# Changing a nanobody against a bacterial bAvd-like protein

The target was a bacterial bAvd-like domain-containing protein, and the binder was a 121-residue nanobody.

Target sequence: MKESPIFVKTFDLLKWVIGHTEKFPKTQRFFLAKRINDALFDFYELIGEAAKIKERQIVLLQQADVRLQRLKHYFRLALELRYVSFDQYTFLVKDAGEVGRLLGGWMKSLDNTRNHREGGSAGQR

Starting nanobody: QVQLVESGGGSVQAGGSLRLSCAASGYIDSYITVAWFRQAPGKGDERVAVILKVDGLTNYADSVKGRFTISQDNAKNTVYLQMNSLKPEDTALYYCASGNIDSGGEWIYNWGQGTQVTVSS

All structures and binding outcomes here were computed, not measured. Numbering runs sequentially along each chain, without an antibody scheme.

The nanobody sat against a helical surface. In CDR2, Val50, Leu52, Leu57 and Asn59 covered the target's Leu79, Phe86, Tyr89 and Val93, while Asp55 paired with target Arg76. Framework Arg47 formed a salt bridge with target Asp87. Ile32 in CDR1, with Ile101 and Trp107 in CDR3, lay along the target's helix from Asp87 to Lys94.

Each variant was compared with its parent, the best design up to that point.

## Val50 to Phe, Leu57 to Val, Thr58 to Asn, Ile101 to Val

In CDR2, Val50 and Leu57 packed against target Phe86, which Thr58 only grazed. Ile101 in CDR3 rested on target Phe91 and Lys94. Together, the changes were predicted to be very harmful. No reliable pose emerged, so the cause is uncertain, though a phenylalanine may have crowded target Phe86.

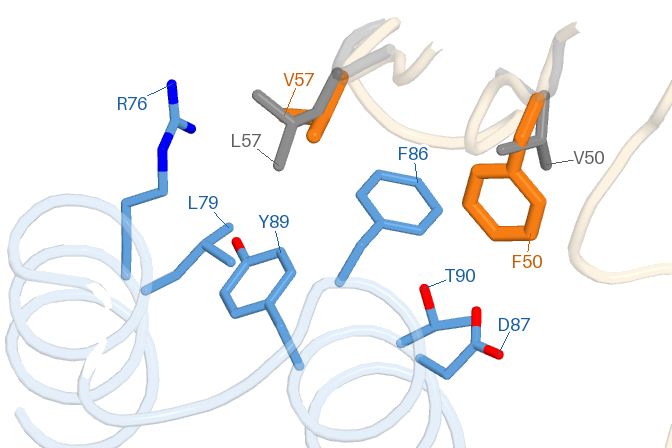
Leu57 to Val and Val50 to Phe, overlaid on the parent's pose near target Phe86 and Tyr89, with old side chains gray, new ones orange and target residues blue. Throughout, dashed lines are the polar contacts of just the one model drawn; the text goes by what most predictions agree on, which may be fewer bonds.

## Ile28 to Thr

Ile28 in CDR1 had no steady contact with the target. Threonine was predicted to weaken binding, and the complex could not be modelled with confidence. The contacts do not explain why.

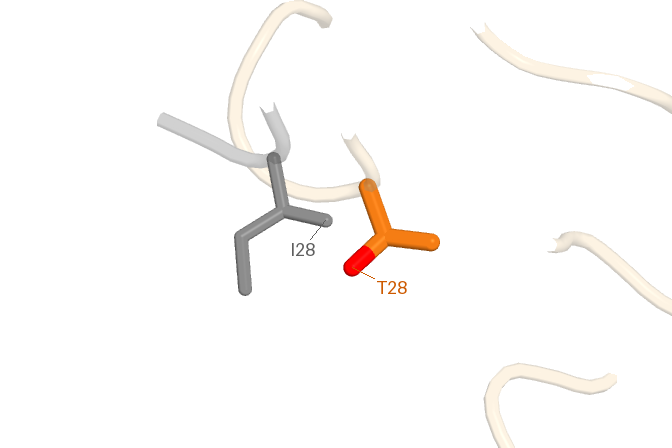
Ile28 to Thr, with no target residue close enough to draw.

## Asp102 to Asn

Asp102 in CDR3 also lacked a steady contact. The calculation favored asparagine, and this variant became the parent. Asn102 merely brushed target Phe91, but Ser103 gained packing there and a backbone hydrogen bond to target Trp16. Ile101 reached target Asp87, while Trp107 left target Thr90. The benefit may have come from the loop settling differently.

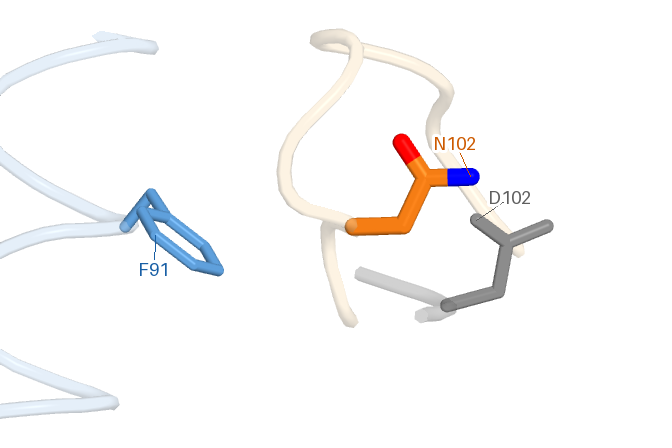
Asp102 to Asn beside target Phe91, with the earlier binder overlaid on the variant's pose.

## Trp107 to Asn

Trp107 in CDR3 packed against target Asp87 and hydrogen-bonded to it. With asparagine, the nanobody was predicted to bind much more weakly and had no dependable pose. Asparagine can donate a hydrogen bond, but probably lacked the ring's reach and packing surface.

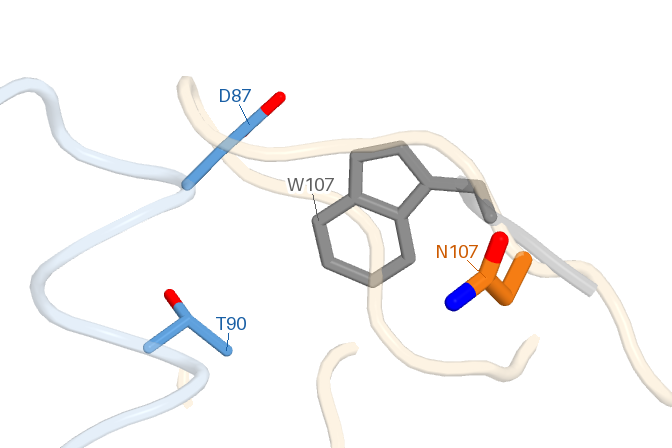
Trp107 to Asn, overlaid on the parent's pose near target Asp87 and Thr90.

## Ser30 to Lys, Asn100 to Glu, Ile101 to Tyr, Ser103 to Gly

Ser30 in CDR1 made no lasting contact. In CDR3, Asn100 grazed target Lys94, and Ile101 packed on target Asp87, Thr90 and Phe91, with a backbone hydrogen bond to Lys94. Ser103 met target Trp16 and Phe91. The combination was predicted to strengthen binding and was carried forward.

Glu100 formed a salt bridge with target Lys94, Tyr101 packed on target Asp87 and Gln88, and Gly103 kept the backbone bond to target Trp16. In CDR1, Lys30 only skimmed target Arg101, but Asp29 paired with that arginine. Tyr31 settled on target Val93 and Lys94 as Ile32 lost its contacts. This wider grip may explain the gain, though no single change can be credited.

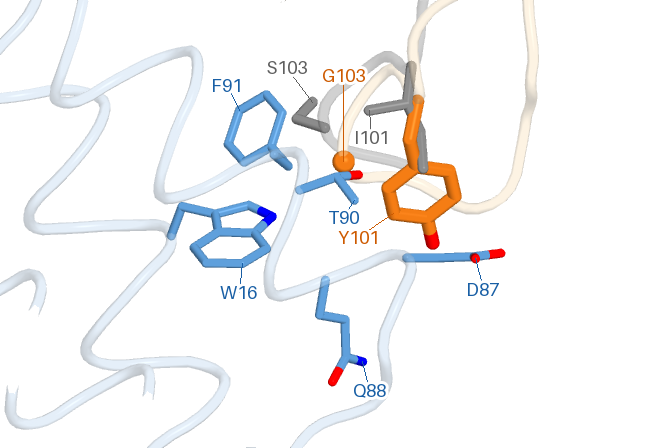
Ile101 to Tyr and Ser103 to Gly near target Trp16, Asp87, Gln88 and Phe91.

## Val34 to Met

Val34 in CDR1 had no regular target contact. Methionine was predicted to be harmless, though no better, and the parent stayed. It made no steady contact either.

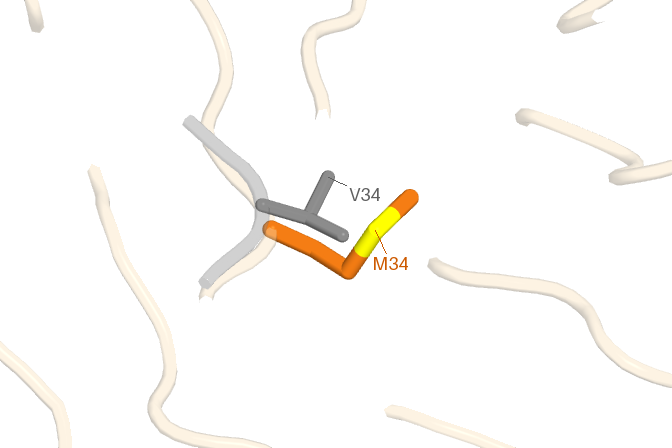
Val34 to Met, with no target residue within drawing range.

## Tyr31 to Gly, Thr58 to Leu, Tyr101 to Arg, Gly103 to Arg

Tyr31 covered target Val93, Lys94, Gly97 and Arg101, and Thr58 brushed target Phe86. Tyr101 lay on target Asp87 and Gln88, while Gly103 bonded to target Trp16. The calculation strongly disfavored this set and found no convincing pose. Losing two aromatic rings plausibly removed much of the packing.

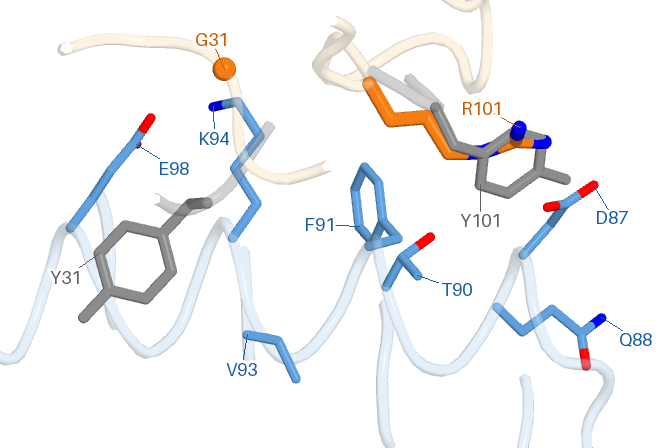
Tyr101 to Arg and Tyr31 to Gly near target Asp87, Gln88, Val93 and Lys94.

## Asp29 to Phe, Tyr31 to Gln, Thr58 to Ser, Asn102 to Tyr

Asp29 paired with target Arg101, which Tyr31 also packed against. Thr58 and Asn102 lightly touched target Phe86 and Phe91, respectively. These changes were expected to hurt badly. The placement was unreliable, perhaps because CDR1 lost both its salt bridge and its contacting ring.

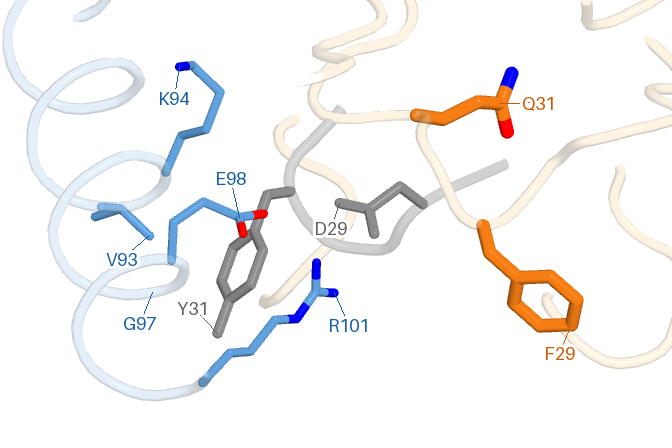
Tyr31 to Gln and Asp29 to Phe, overlaid on the parent's pose near target Val93, Lys94 and Arg101.

## Lys53 to Arg

Lys53 in CDR2 did not consistently reach the target. Predicted binding was essentially unchanged, so lysine remained. Arginine preserved the charge and found no partner either.

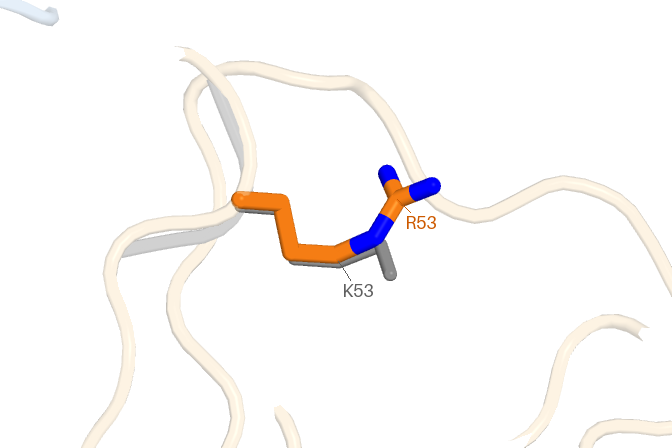
Lys53 to Arg, with no target residue near enough to show.

## Leu57 to Ser

Leu57 packed against target Arg76, Phe86 and Tyr89. Serine made little difference to the prediction and was not adopted. It only skimmed those residues, suggesting that leucine's packing contributed less than it appeared to.

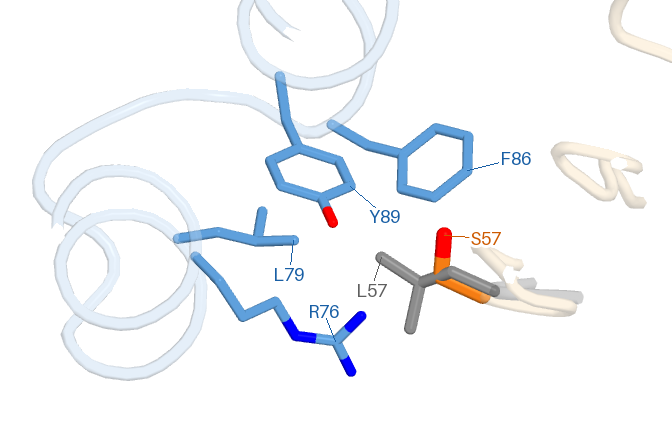
Leu57 to Ser beside target Arg76, Phe86 and Tyr89.

## Tyr31 to Gln, Leu52 to Asn, Leu57 to Trp, Trp107 to Ser

Tyr31 and Leu52 both met target Val93, Leu52 and Leu57 shared target Tyr89, and Trp107 held target Asp87. Binding was predicted to weaken sharply, with no trustworthy pose. Smaller polar residues probably stripped packing from all three loops, and the bulky Trp57 may have added crowding.

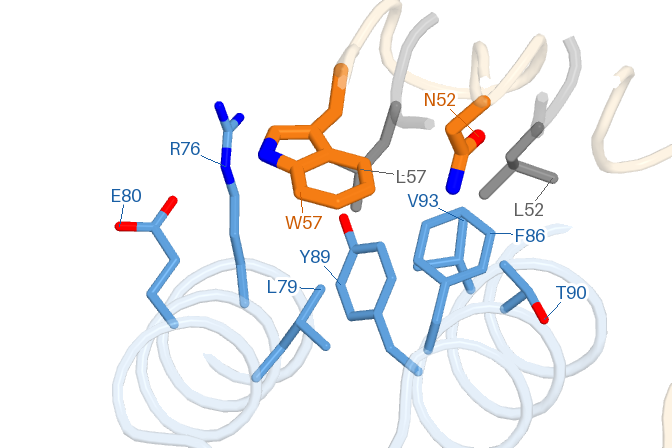
Leu57 to Trp and Leu52 to Asn near target Arg76, Phe86, Tyr89 and Val93.

## Glu100 to Arg

Glu100 packed on target Lys94 and formed a salt bridge with it. Reversing the charge was predicted to be about neutral, and glutamate stayed. Arg100 kept the packing without the bridge, so contact along the side chain may matter more here than charge.

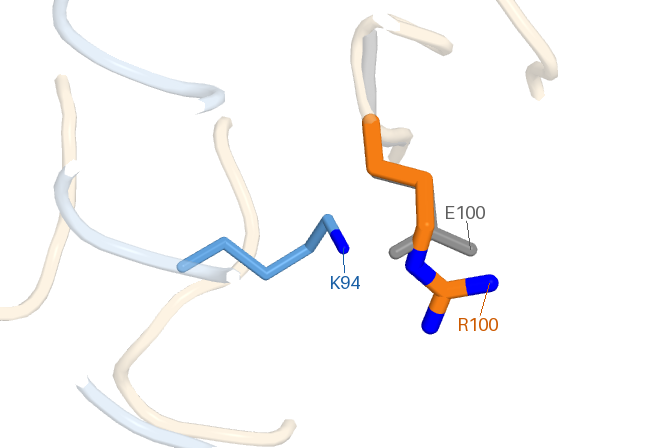
Glu100 to Arg beside target Lys94.

## Val50 to Ile

Val50 rested against target Phe86. Isoleucine was expected to help, and the variant became the parent. It touched the same ring, and its extra carbon probably filled the hydrophobic space more snugly.

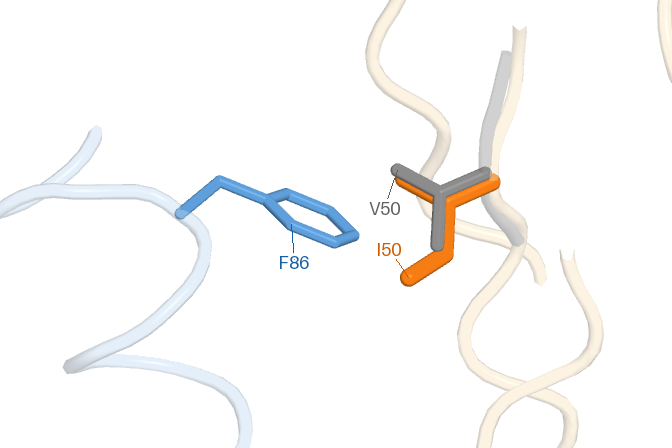
Val50 to Ile beside target Phe86.

## Leu52 to Met, Val54 to Phe, Thr58 to His, Gly103 to Ile

Leu52 packed on target Tyr89, Thr90 and Val93. Val54 and Thr58 grazed target Val93 and Phe86, respectively, and Gly103 bonded to target Trp16. This variant was predicted to bind far more weakly. Its pose was unresolved, and added bulk in close quarters is one possible reason.

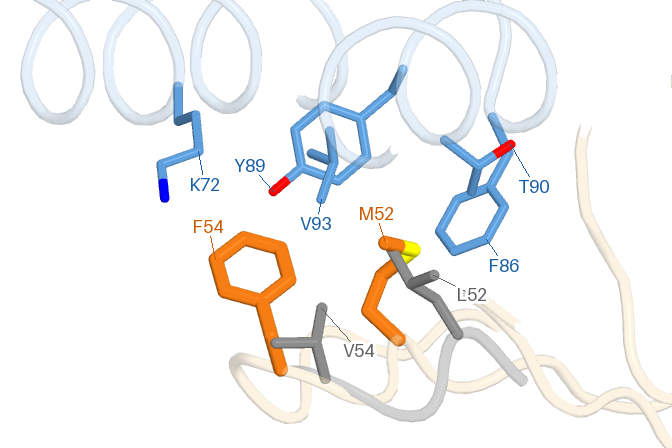
Leu52 to Met and Val54 to Phe near target Lys72, Tyr89, Thr90 and Val93.

## Ile50 to Val, Leu52 to Phe, Tyr101 to Leu, Trp107 to Tyr

Ile50 and Leu52 covered target Phe86, Tyr89, Thr90 and Val93, while Tyr101 and Trp107 shared target Asp87. The set was heavily disfavored by the calculation.

Much of the local contact survived: Phe52 added target Phe86, Leu101 traded target Gln88 for Phe91, and Tyr107 still hydrogen-bonded to target Asp87. However, Asp29 lost its bridge to target Arg101, and Gly103 lost its bond to target Trp16. The changes may have shifted the nanobody enough to break these outlying contacts.

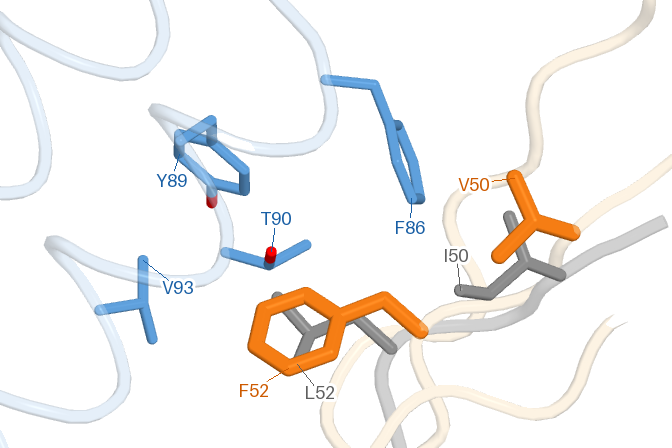
Leu52 to Phe and Ile50 to Val against target Phe86, Tyr89, Thr90 and Val93.

## Asn102 to Asp

Asn102 just reached target Phe91. Restoring aspartate was predicted to be harmless but no gain, so asparagine was kept. Asp102 made the same slight contact, and asparagine's earlier advantage apparently depended on the surrounding sequence.

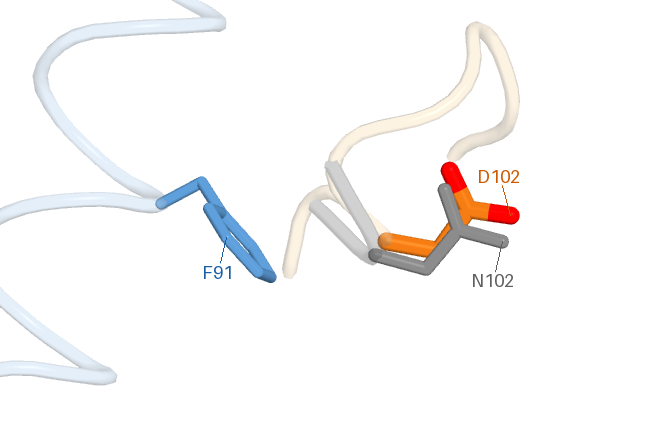
Asn102 to Asp beside target Phe91.

## Val54 to Leu, Leu57 to Thr, Asn102 to Asp, Gly103 to Asn

Val54 and Asn102 lightly touched target Val93 and Phe91, respectively. Leu57 packed on target Arg76, Phe86 and Tyr89, and Gly103 bonded to target Trp16. The changes were predicted to be severely harmful, leaving no credible pose. Since Asp102 alone and a small residue at 57 had been tolerated, suspicion falls on positions 54 and 103, though neither was isolated.

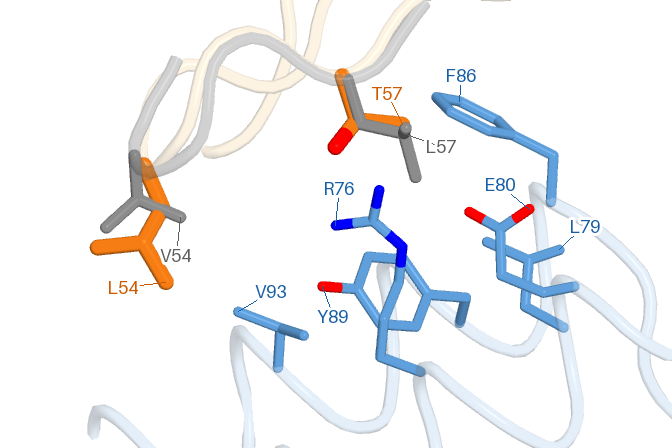
Leu57 to Thr and Val54 to Leu, overlaid on the parent's pose near target Arg76, Phe86, Tyr89 and Val93.

## The resulting design and what the target wants

The best design came from the Val50 to Ile variant and also carried Lys30, Glu100, Tyr101, Asn102 and Gly103. It was predicted to bind much more tightly than the start, with a confidently modelled interface.

Final nanobody: QVQLVESGGGSVQAGGSLRLSCAASGYIDKYITVAWFRQAPGKGDERVAIILKVDGLTNYADSVKGRFTISQDNAKNTVYLQMNSLKPEDTALYYCASGEYNGGGEWIYNWGQGTQVTVSS

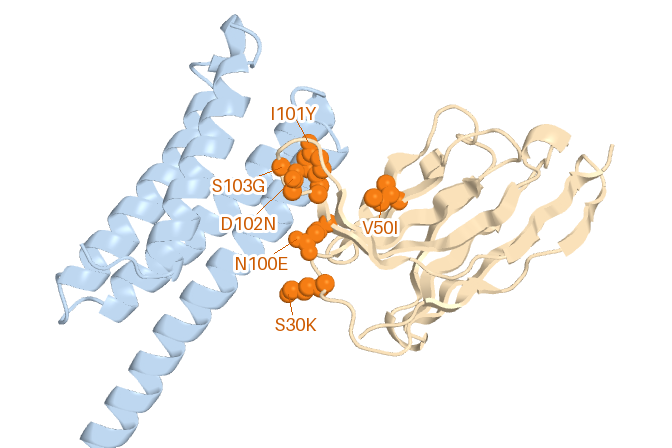
The final complex, with the target pale blue, the binder pale orange and side chains differing from the start as orange spheres.

The predictions favor medium-sized hydrophobic residues, Ile50 and Leu52, over the target's Phe86, Tyr89 and Val93. They favor Trp107 at target Asp87, alongside Arg47 and Tyr101, and Tyr31 along the target's helix from Val93 to Arg101, with acidic Asp29 meeting that arginine. A small residue at binder position 103 appears to suit the backbone bond to target Trp16. Positions 34, 53, 57, 100 and 102 each tolerated a substitution.

The calculations argue against a small polar residue at binder position 107 and against threonine at 28. Removing the tyrosines, replacing Leu52 or enlarging Gly103 also looks risky, although that evidence comes only from combined changes.